A minibinder against a putative bacterial nickel-responsive regulator

The target is a putative nickel-responsive regulator from bacteria, possibly a single domain of it. Its site combines a largely hydrophobic helical face with exposed backbone near both ends of the chain.

Target sequence: MMSKVSRISISIEETLLEKFEKFLEDNNFPSRSEGIKYLIRSLLVEQEWAAGTNIAASLSIVYDHHKSGLMEKLVSIQHDFEQLVVCSQHVHLDHLNCMEVLVLKGDAAEVKELHTRLMSVKGLKHCSLMKGTTGENVG

Starting binder, 71 residues: NESDDDSGNSPMARQRRRVAAREEAAKILLASLNDVLDALKSGMDDDSEEFQKKANRLLELAIDYHPILNQ

Predicted structure:
């Protein structure tokens, strides 16, 4: 639990300060404090994923469901990682294309492996992993 | 004739390169974070030139890499 505020002083080189001010402007942060908090939380998410247990994520794929053998390959890969899958949603986008979204929870290395395996499947039109957090380690 | 998606310019080949670049950025950023954390654990004064250099490096990397790490 962090219930108190700590103060640290950092002297910032002028060129870095210009980069930081542009980052605040480009992302519409209302204050320097909010920009710094955003960057710290981003670091904590990466640290959580590097340390590696009990993370959350989502993964979406788009594919032509008529392509021979593709569905069977996708099912086989997902079965190999079934312990990660909290739920999935399958959507017929049109007569040709399906989207499937997997909600995942578990070990970060296994989620990255699942993502890598799916990216190797010929015939996918889209395969994207969104890293999340359970919230436990990012304050 | 459809070729393999490792041809260099397919959508999935571009996706794989983007993922690899993202992973490399994460490694570099986390190494810099660990330098700062190790300095704090060792009791390094936050006023020291060495600590300030590490802190400035981490901030610069966080700013530069946030787009690739967060989309």
């Amino acid at each position: 639990m962090m219930s108190k505020v700590s103060r640290i002083s950092i002297s910032i080189e002028e060129t870095l300060l210009e980069k930081f001010e542009k980052f605040l402007e480009d992302n519409n942060f209302p204050s320097r404090s909010e920009g710094i908090k955003y960057l710290i939380r981003s670091l904590l998410v990466e640290q959580e994923w590097a340390a590696g247990t009990n993370i959350a994520a989502s993964l979406s794929i788009v594919y032509d469901h008529h392509k021979s053998g593709l569905m069977e390959k996708l099912v086989s890969i997902q079965h190999d990682f079934e312990q990660l899958v909290v739920c999935s949603q399958h959507v017929h986008l049109d007569h040709l294309n399906c989207m499937e979204v997997l909600v995942l929870k578990g070990d970060a290395a296994e989620v990255k492996e699942l993502h890598t395996r799916l990216m190797s499947v010929k015939g996918l039109k889209h395969c994207s992993l969104m890293k999340g957090t359970t919230g436990e380690n990012v304050g | 004739n459809e070729s393999d998606d490792d041809s260099g310019n397919s959508p999935m080949a571009r996706q794989r390169r983007r993922v690899a670049a993202r992973e490399e950025a994460a490694k570099i950023l986390l190494a810099s974070l660990n330098d700062v954390l190790d300095a704090l654990k060792s009791g390094m004064d936050d006023d020291s030139e060495e600590f300030q250099k590490k802190a400035n490096r981490l901030l610069e990397l966080a700013i530069d890499y946030h787009p690739i790490l967060n989309q």

All structures and effects on binding are computed estimates, not measurements. Each variant is made from and compared with the reference, the best design up to that point. Mutated residues are always the binder's, and the partners they touch are the target's.

(1) This variant has tryptophan in place of Met12, lysine in place of Glu60 and phenylalanine in place of Leu69. Met12 lies against target Met119, His126 and Cys127, Glu60 touches Leu16 and pairs with Lys19, and Leu69 meets Glu46. Introducing these mutations is predicted to lower binding. Trp12 leaves His126 and Cys127 for Met119 and Ser120, Lys60 brings like charge near Lys19, and Phe69 stays on Glu46. No single cause is isolated.

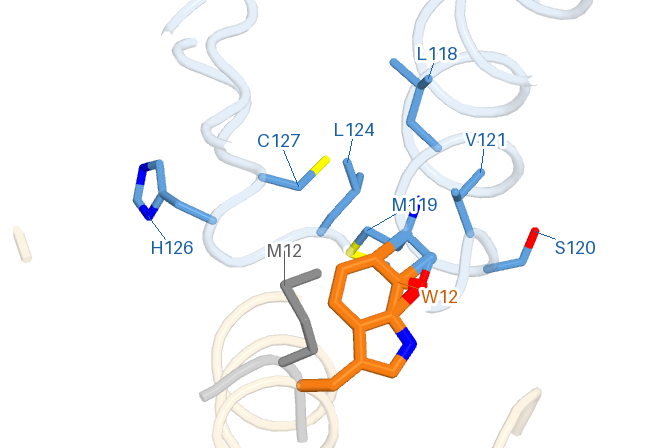
Tryptophan in place of Met12 near target Met119, His126 and Cys127, with the old side chain gray, the new one orange and target residues blue. Dashes in these pictures mark polar contacts in a single prediction; the text follows the consensus of the predictions, so the two can differ.

(2) Lysine is placed at both Gln15 and Arg16, and isoleucine in place of Glu60. The first two hydrogen-bond to the target backbone at Cys127 and Met119, respectively, while Glu60 pairs with Lys19. Relative to the reference, the variant is predicted to bind far worse. No reliable pose emerges, so the cumulative loss of polar contacts is only a possible explanation.

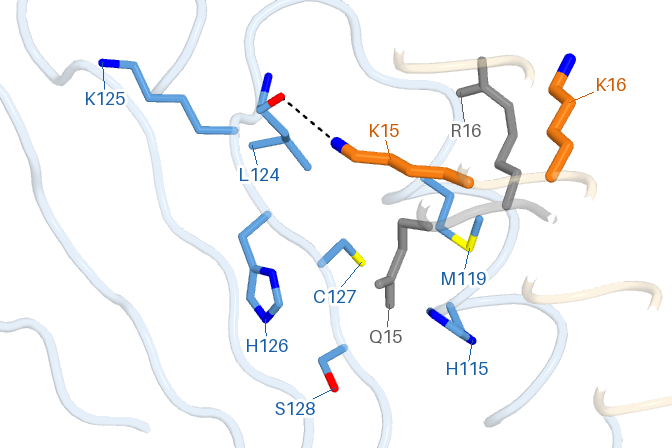
Lysines in place of Gln15 and Arg16, near target Met119 and Cys127.

(3) Glutamate in place of Asp46, a loop residue grazing target Ile8 and Ser9, accompanies leucine in place of Ala62, which rests on Leu39. Against the target, the modelled variant performs on par with the reference. The new glutamate makes no lasting contact. Leu62 also reaches Leu43, but binder Leu29 loses that partner, perhaps cancelling any gain.

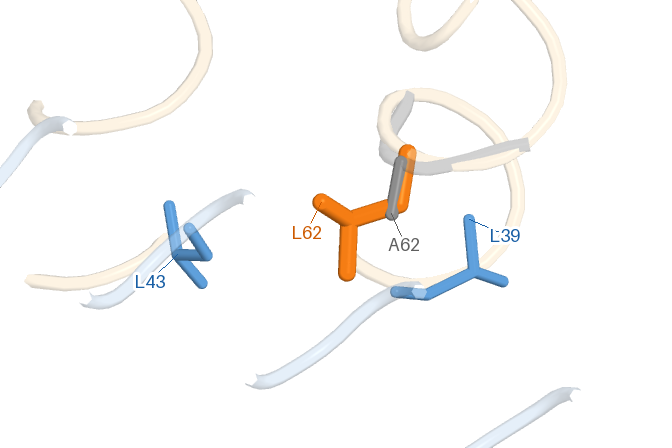
Leucine in place of Ala62, with target Leu39 and Leu43.

(4) Tyrosine is tested in place of Ile63, which sits in the third helix against target Phe20 and Phe23. The predicted verdict on binding is a large deterioration. The binder can no longer be placed with confidence. This hydrophobic patch probably accommodates a compact, branched side chain but not a larger ring bearing a hydroxyl.

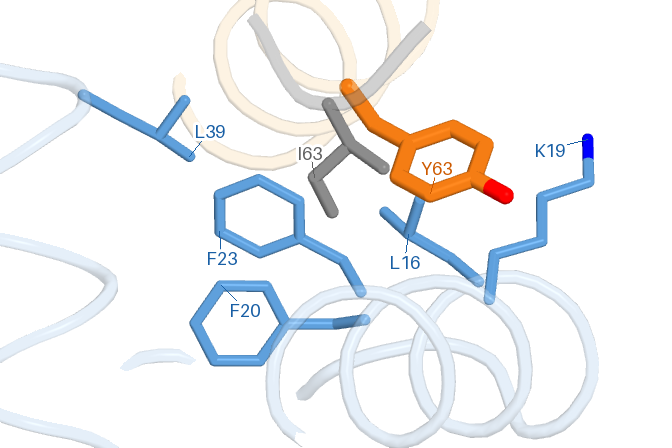
Tyrosine in place of Ile63, near target Phe20 and Phe23.

(5) The mutations are methionine in place of Asp4, which has no persistent partner, and valine in place of Arg22, which brushes target Leu129 and Lys131. Introducing them is expected to leave binding essentially intact. Met4 remains free and Val22 only skims Lys131, suggesting that both positions are peripheral in this reference.

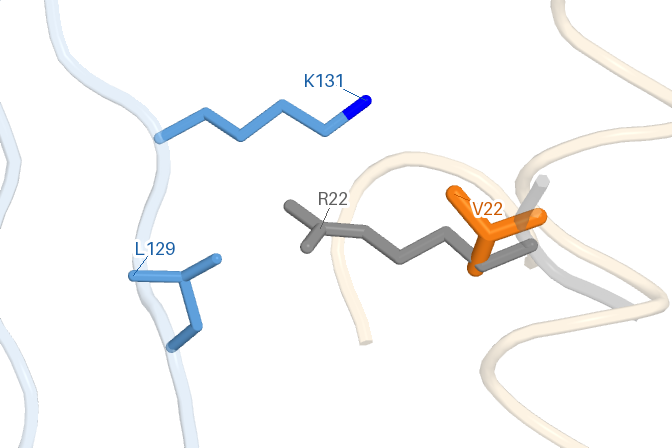
Valine in place of Arg22, with target Leu129 and Lys131.

(6) This variant combines valine in place of Arg16, methionine in place of Gln52 and glutamate in place of Ile63. Arg16 bonds to the target backbone at Met119, Gln52 to that at Ser9 and Ser11, and Ile63 contacts Phe20 and Phe23. Compared with the reference, predicted binding is far worse. There is no dependable pose. Removing hydrogen-bonding groups and setting a charge among aromatic rings could each contribute.

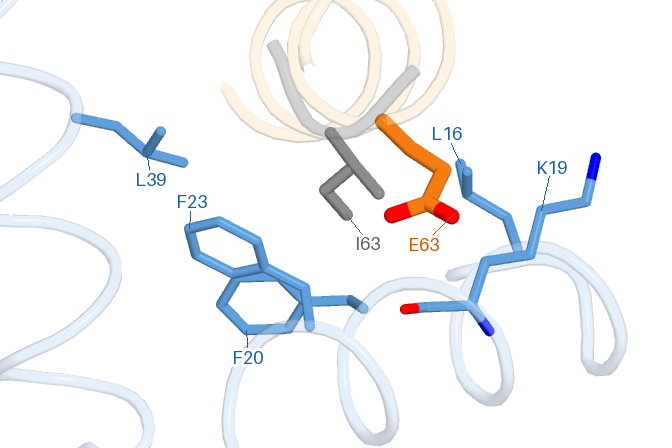
Glutamate in place of Ile63, near target Lys19, Phe20 and Phe23.

(7) Methionine in place of Leu30 is joined by alanine in place of His66 and serine in place of Ile68. Leu30 touches target Glu46 and Gln47, His66 lies on Phe23 and Tyr38, and Ile68 has no regular partner. The variant performs worse than the reference in the prediction. Met30 keeps its partners and Ser68 finds none, while Ala66 merely grazes Leu39 and Ser42. Lost aromatic packing is a plausible cause, though it is not tested alone.

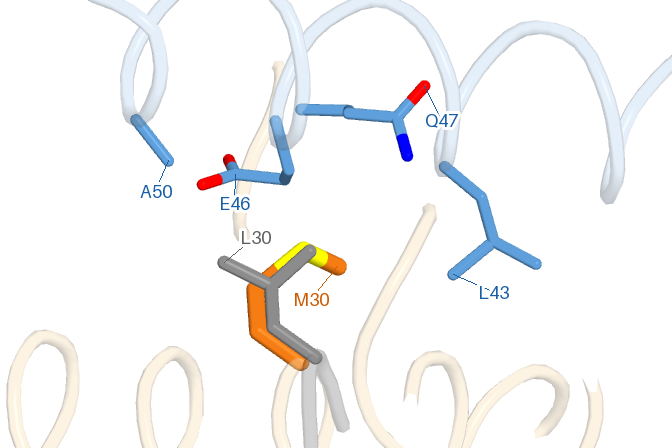
Methionine in place of Leu30, near target Glu46 and Gln47.

(8) Alanine is introduced in place of Leu69, which abuts target Glu46 near the binder's C-terminus. Computed binding is improved, and the variant becomes the reference. Ala69 has no stable contact, but binder Met12 now reaches target Leu124, and binder Leu40 and Phe51 close on target Ile8. Removing nonpolar bulk beside a carboxylate may let the helices settle more favorably.

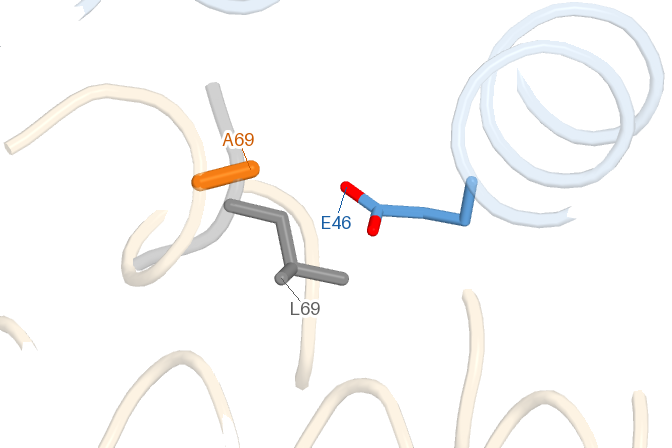
Alanine in place of Leu69, with target Glu46.

(9) The mutations are glutamine in place of Arg22, leucine in place of Asn56 and phenylalanine in place of Glu60. Arg22 now bonds to the target backbone at Leu129, Asn56 to that at Ser11 and Glu13, and Glu60 pairs with Lys19. Introducing all three is predicted to lower binding sharply. No credible pose is found. Leucine cannot reproduce the asparagine's side-chain hydrogen bonds, which may matter, but the effects cannot be separated.

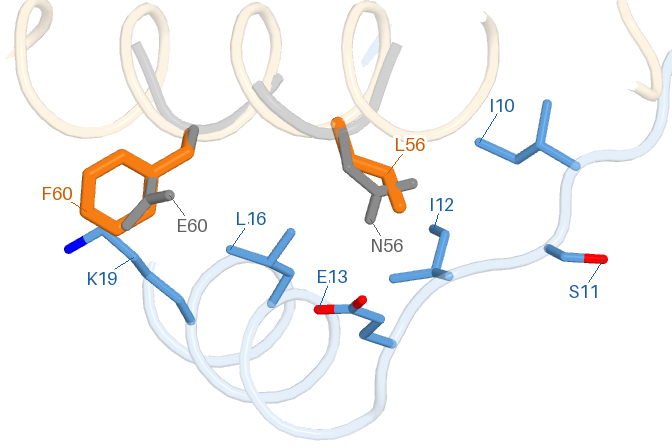
Leucine in place of Asn56 and phenylalanine in place of Glu60, near target Ser11, Glu13 and Lys19.

(10) Aspartate in place of Arg16, which touches target Met119 and bonds to its backbone, accompanies methionine in place of Leu59, which contacts Ile12 and Leu16. Relative to the reference, the variant is expected to bind worse. Met59 adds Phe20, but Asp16 scarcely reaches Met119, and binder Leu40 and Phe51 leave target Ile8. The losses apparently outweigh the added packing.

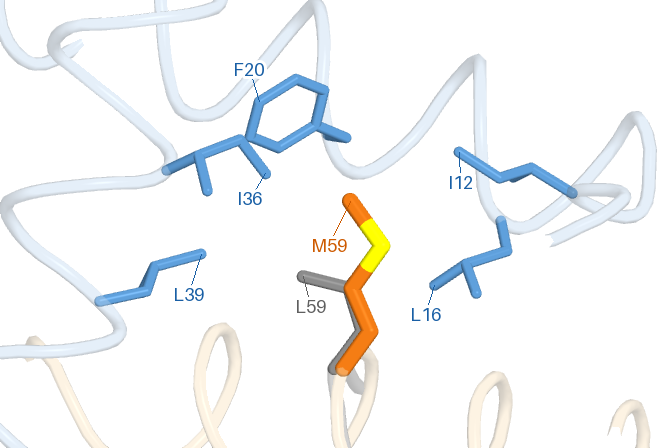
Methionine in place of Leu59, near target Ile12, Leu16 and Phe20.

(11) The second helix receives glutamate in place of Gln15, which bonds to the backbone of target Cys127, and tryptophan in place of Leu33, which just reaches Leu43 and Gln47. The modelled variant outperforms the reference and replaces it. Glu15 lies against Met119 and Cys127, while Trp33 covers Leu43 and hydrogen-bonds to Gln47. An indole offers both nonpolar surface and a donor, which may suit this mixed patch, although the credit could belong to either mutation. Binder Glu23 loses its salt bridge to target Lys112.

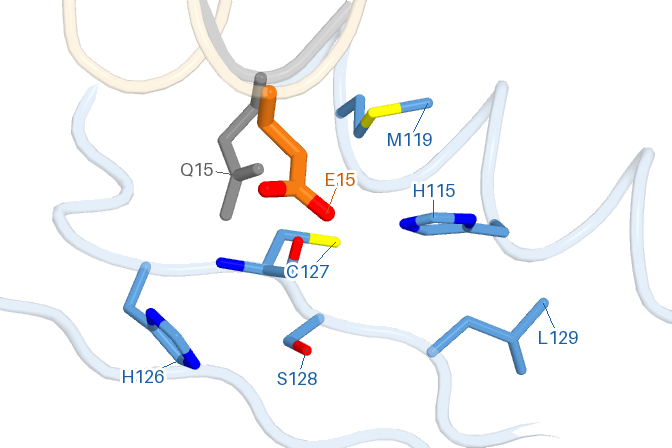
Glutamate in place of Gln15, near target His115, Met119 and Cys127.

(12) Serine is tested in place of Asn1, which makes no sustained contact with the target. The verdict from the prediction is that binding holds steady. Ser1 is equally detached, as might be expected at a free terminus. The salt bridge from binder Glu23 to target Lys112 returns without evident benefit.

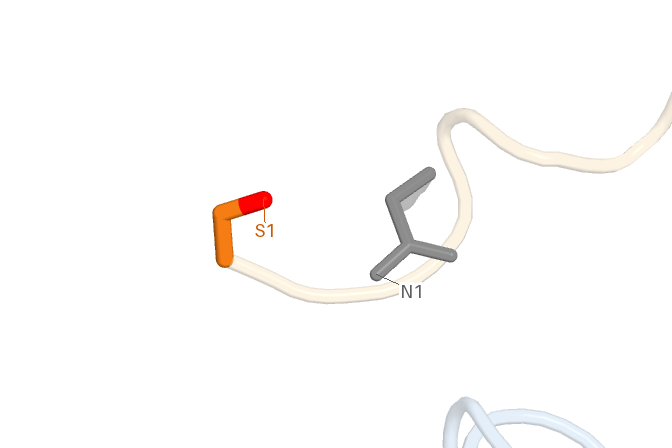
Serine in place of Asn1, with the old binder laid onto the new pose and no target residue near enough to draw.

(13) This variant has methionine in place of Glu23, which only grazes target Lys112 in the reference. Introducing it is predicted to lower binding. Met23 finds no partner, binder Glu15 leaves target Cys127, and binder Arg22 loses a salt bridge to target Glu46. An acid may be useful near the target's lysines even without a constant ion pair.

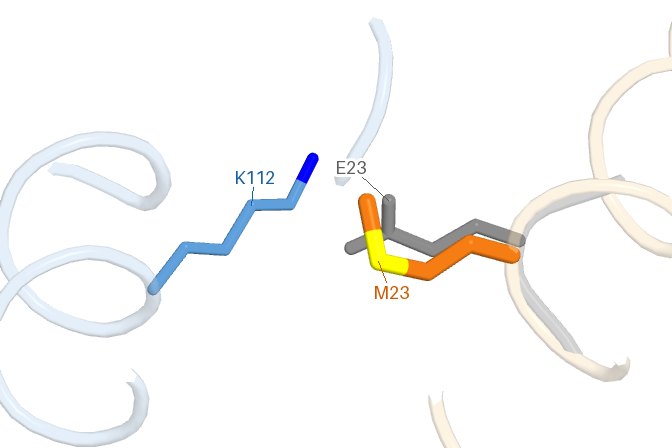
Methionine in place of Glu23, with target Lys112.

(14) Threonine is introduced in place of Asp46, which now touches target Ile8 and bonds to the backbone of Ser9. Relative to the reference, computed binding is about the same. Thr46 retains Ile8 but not the hydrogen bond, which therefore seems dispensable.

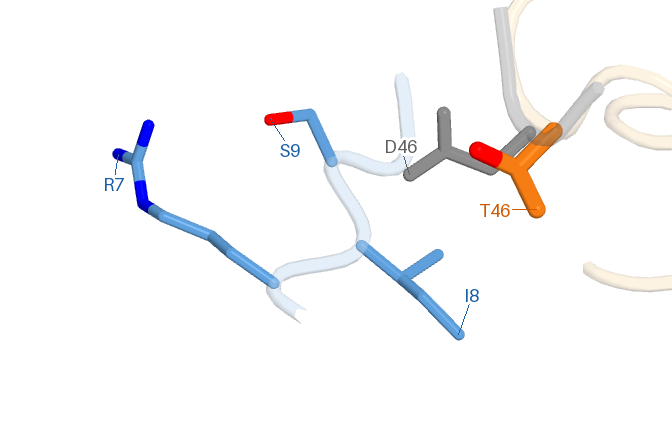
Threonine in place of Asp46, with target Arg7, Ile8 and Ser9.

(15) Proline in place of Leu30 is combined with valine in place of Ile63. Leu30 contacts target Glu46 and Gln47, and Ile63 spans Lys19, Phe20 and Phe23. The variant is predicted to perform far worse than the reference. Pro30 only skims Gln47 and Ala50, and Val63 loses both aromatic partners. Proline may distort the second helix, and valine may be too short for the patch.

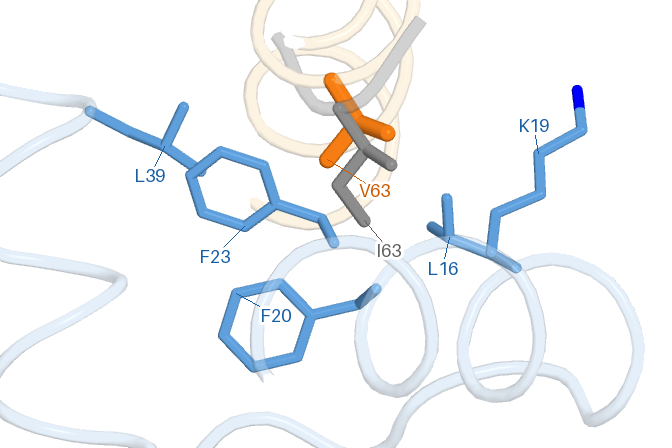
Valine in place of Ile63, near target Lys19, Phe20 and Phe23.

(16) The mutations are serine in place of Asn1, lysine in place of Glu60 and leucine in place of Pro67. Only Glu60 engages the target, at Leu16 and Lys19. Predicted binding is improved, and the variant becomes the reference. Ser1 and Leu67 make no lasting contact, and Lys60 keeps Leu16 but trades its salt bridge for like charge near Lys19. Elsewhere, binder Glu23 pairs with target Lys112 and Lys131. The mutated residues' contacts do not explain the gain; removing proline may stabilize the third helix.

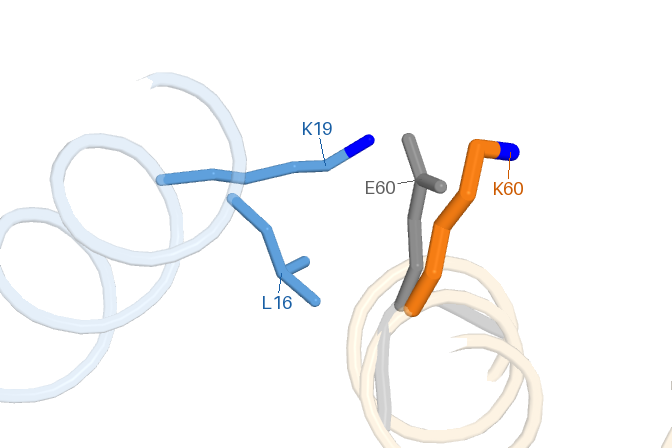
Lysine in place of Glu60, with target Leu16 and Lys19.

Variant 16 is the best design overall, with a confidently modelled interface and predicted binding far better than that of the starting binder. It carries Ala69 from variant 8, Glu15 and Trp33 from variant 11, and Ser1, Lys60 and Leu67.

Final binder: SESDDDSGNSPMARERRRVAAREEAAKILLASWNDVLDALKSGMDDDSEEFQKKANRLLKLAIDYHLIANQ

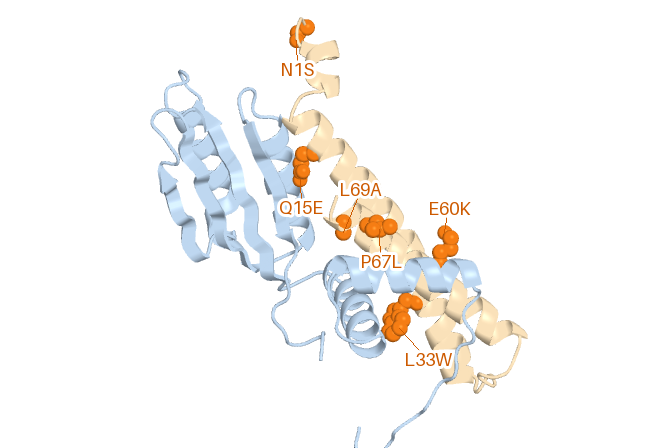
The final complex, with the target pale blue, the binder pale orange and side chains that differ from the start as orange spheres.

The predictions favor a binder that covers the target's hydrophobic face with closely fitted side chains: Leu59 and Ile63 on target Leu16 and Phe20, His66 on Phe23 and Tyr38, and Leu30 and Trp33 around Leu43 and Gln47. Binder Met12 and Glu15 cover the region of target Met119 and Cys127. At the margins, the favored designs keep binder Arg16, Gln52 and Asn56 hydrogen-bonded to target backbone, although none is mutated alone.

Single mutations give the clearest preferences: isoleucine over tyrosine at binder position 63, glutamate over methionine at 23, and alanine over leucine at 69. Positions 1 and 46 appear tolerant, and the salt bridge from position 60 is not required. On the weaker evidence of combined mutations, the predictions argue against charge or a shorter side chain at 63, proline within the contacting helices, and removal of the polar groups that reach the target backbone.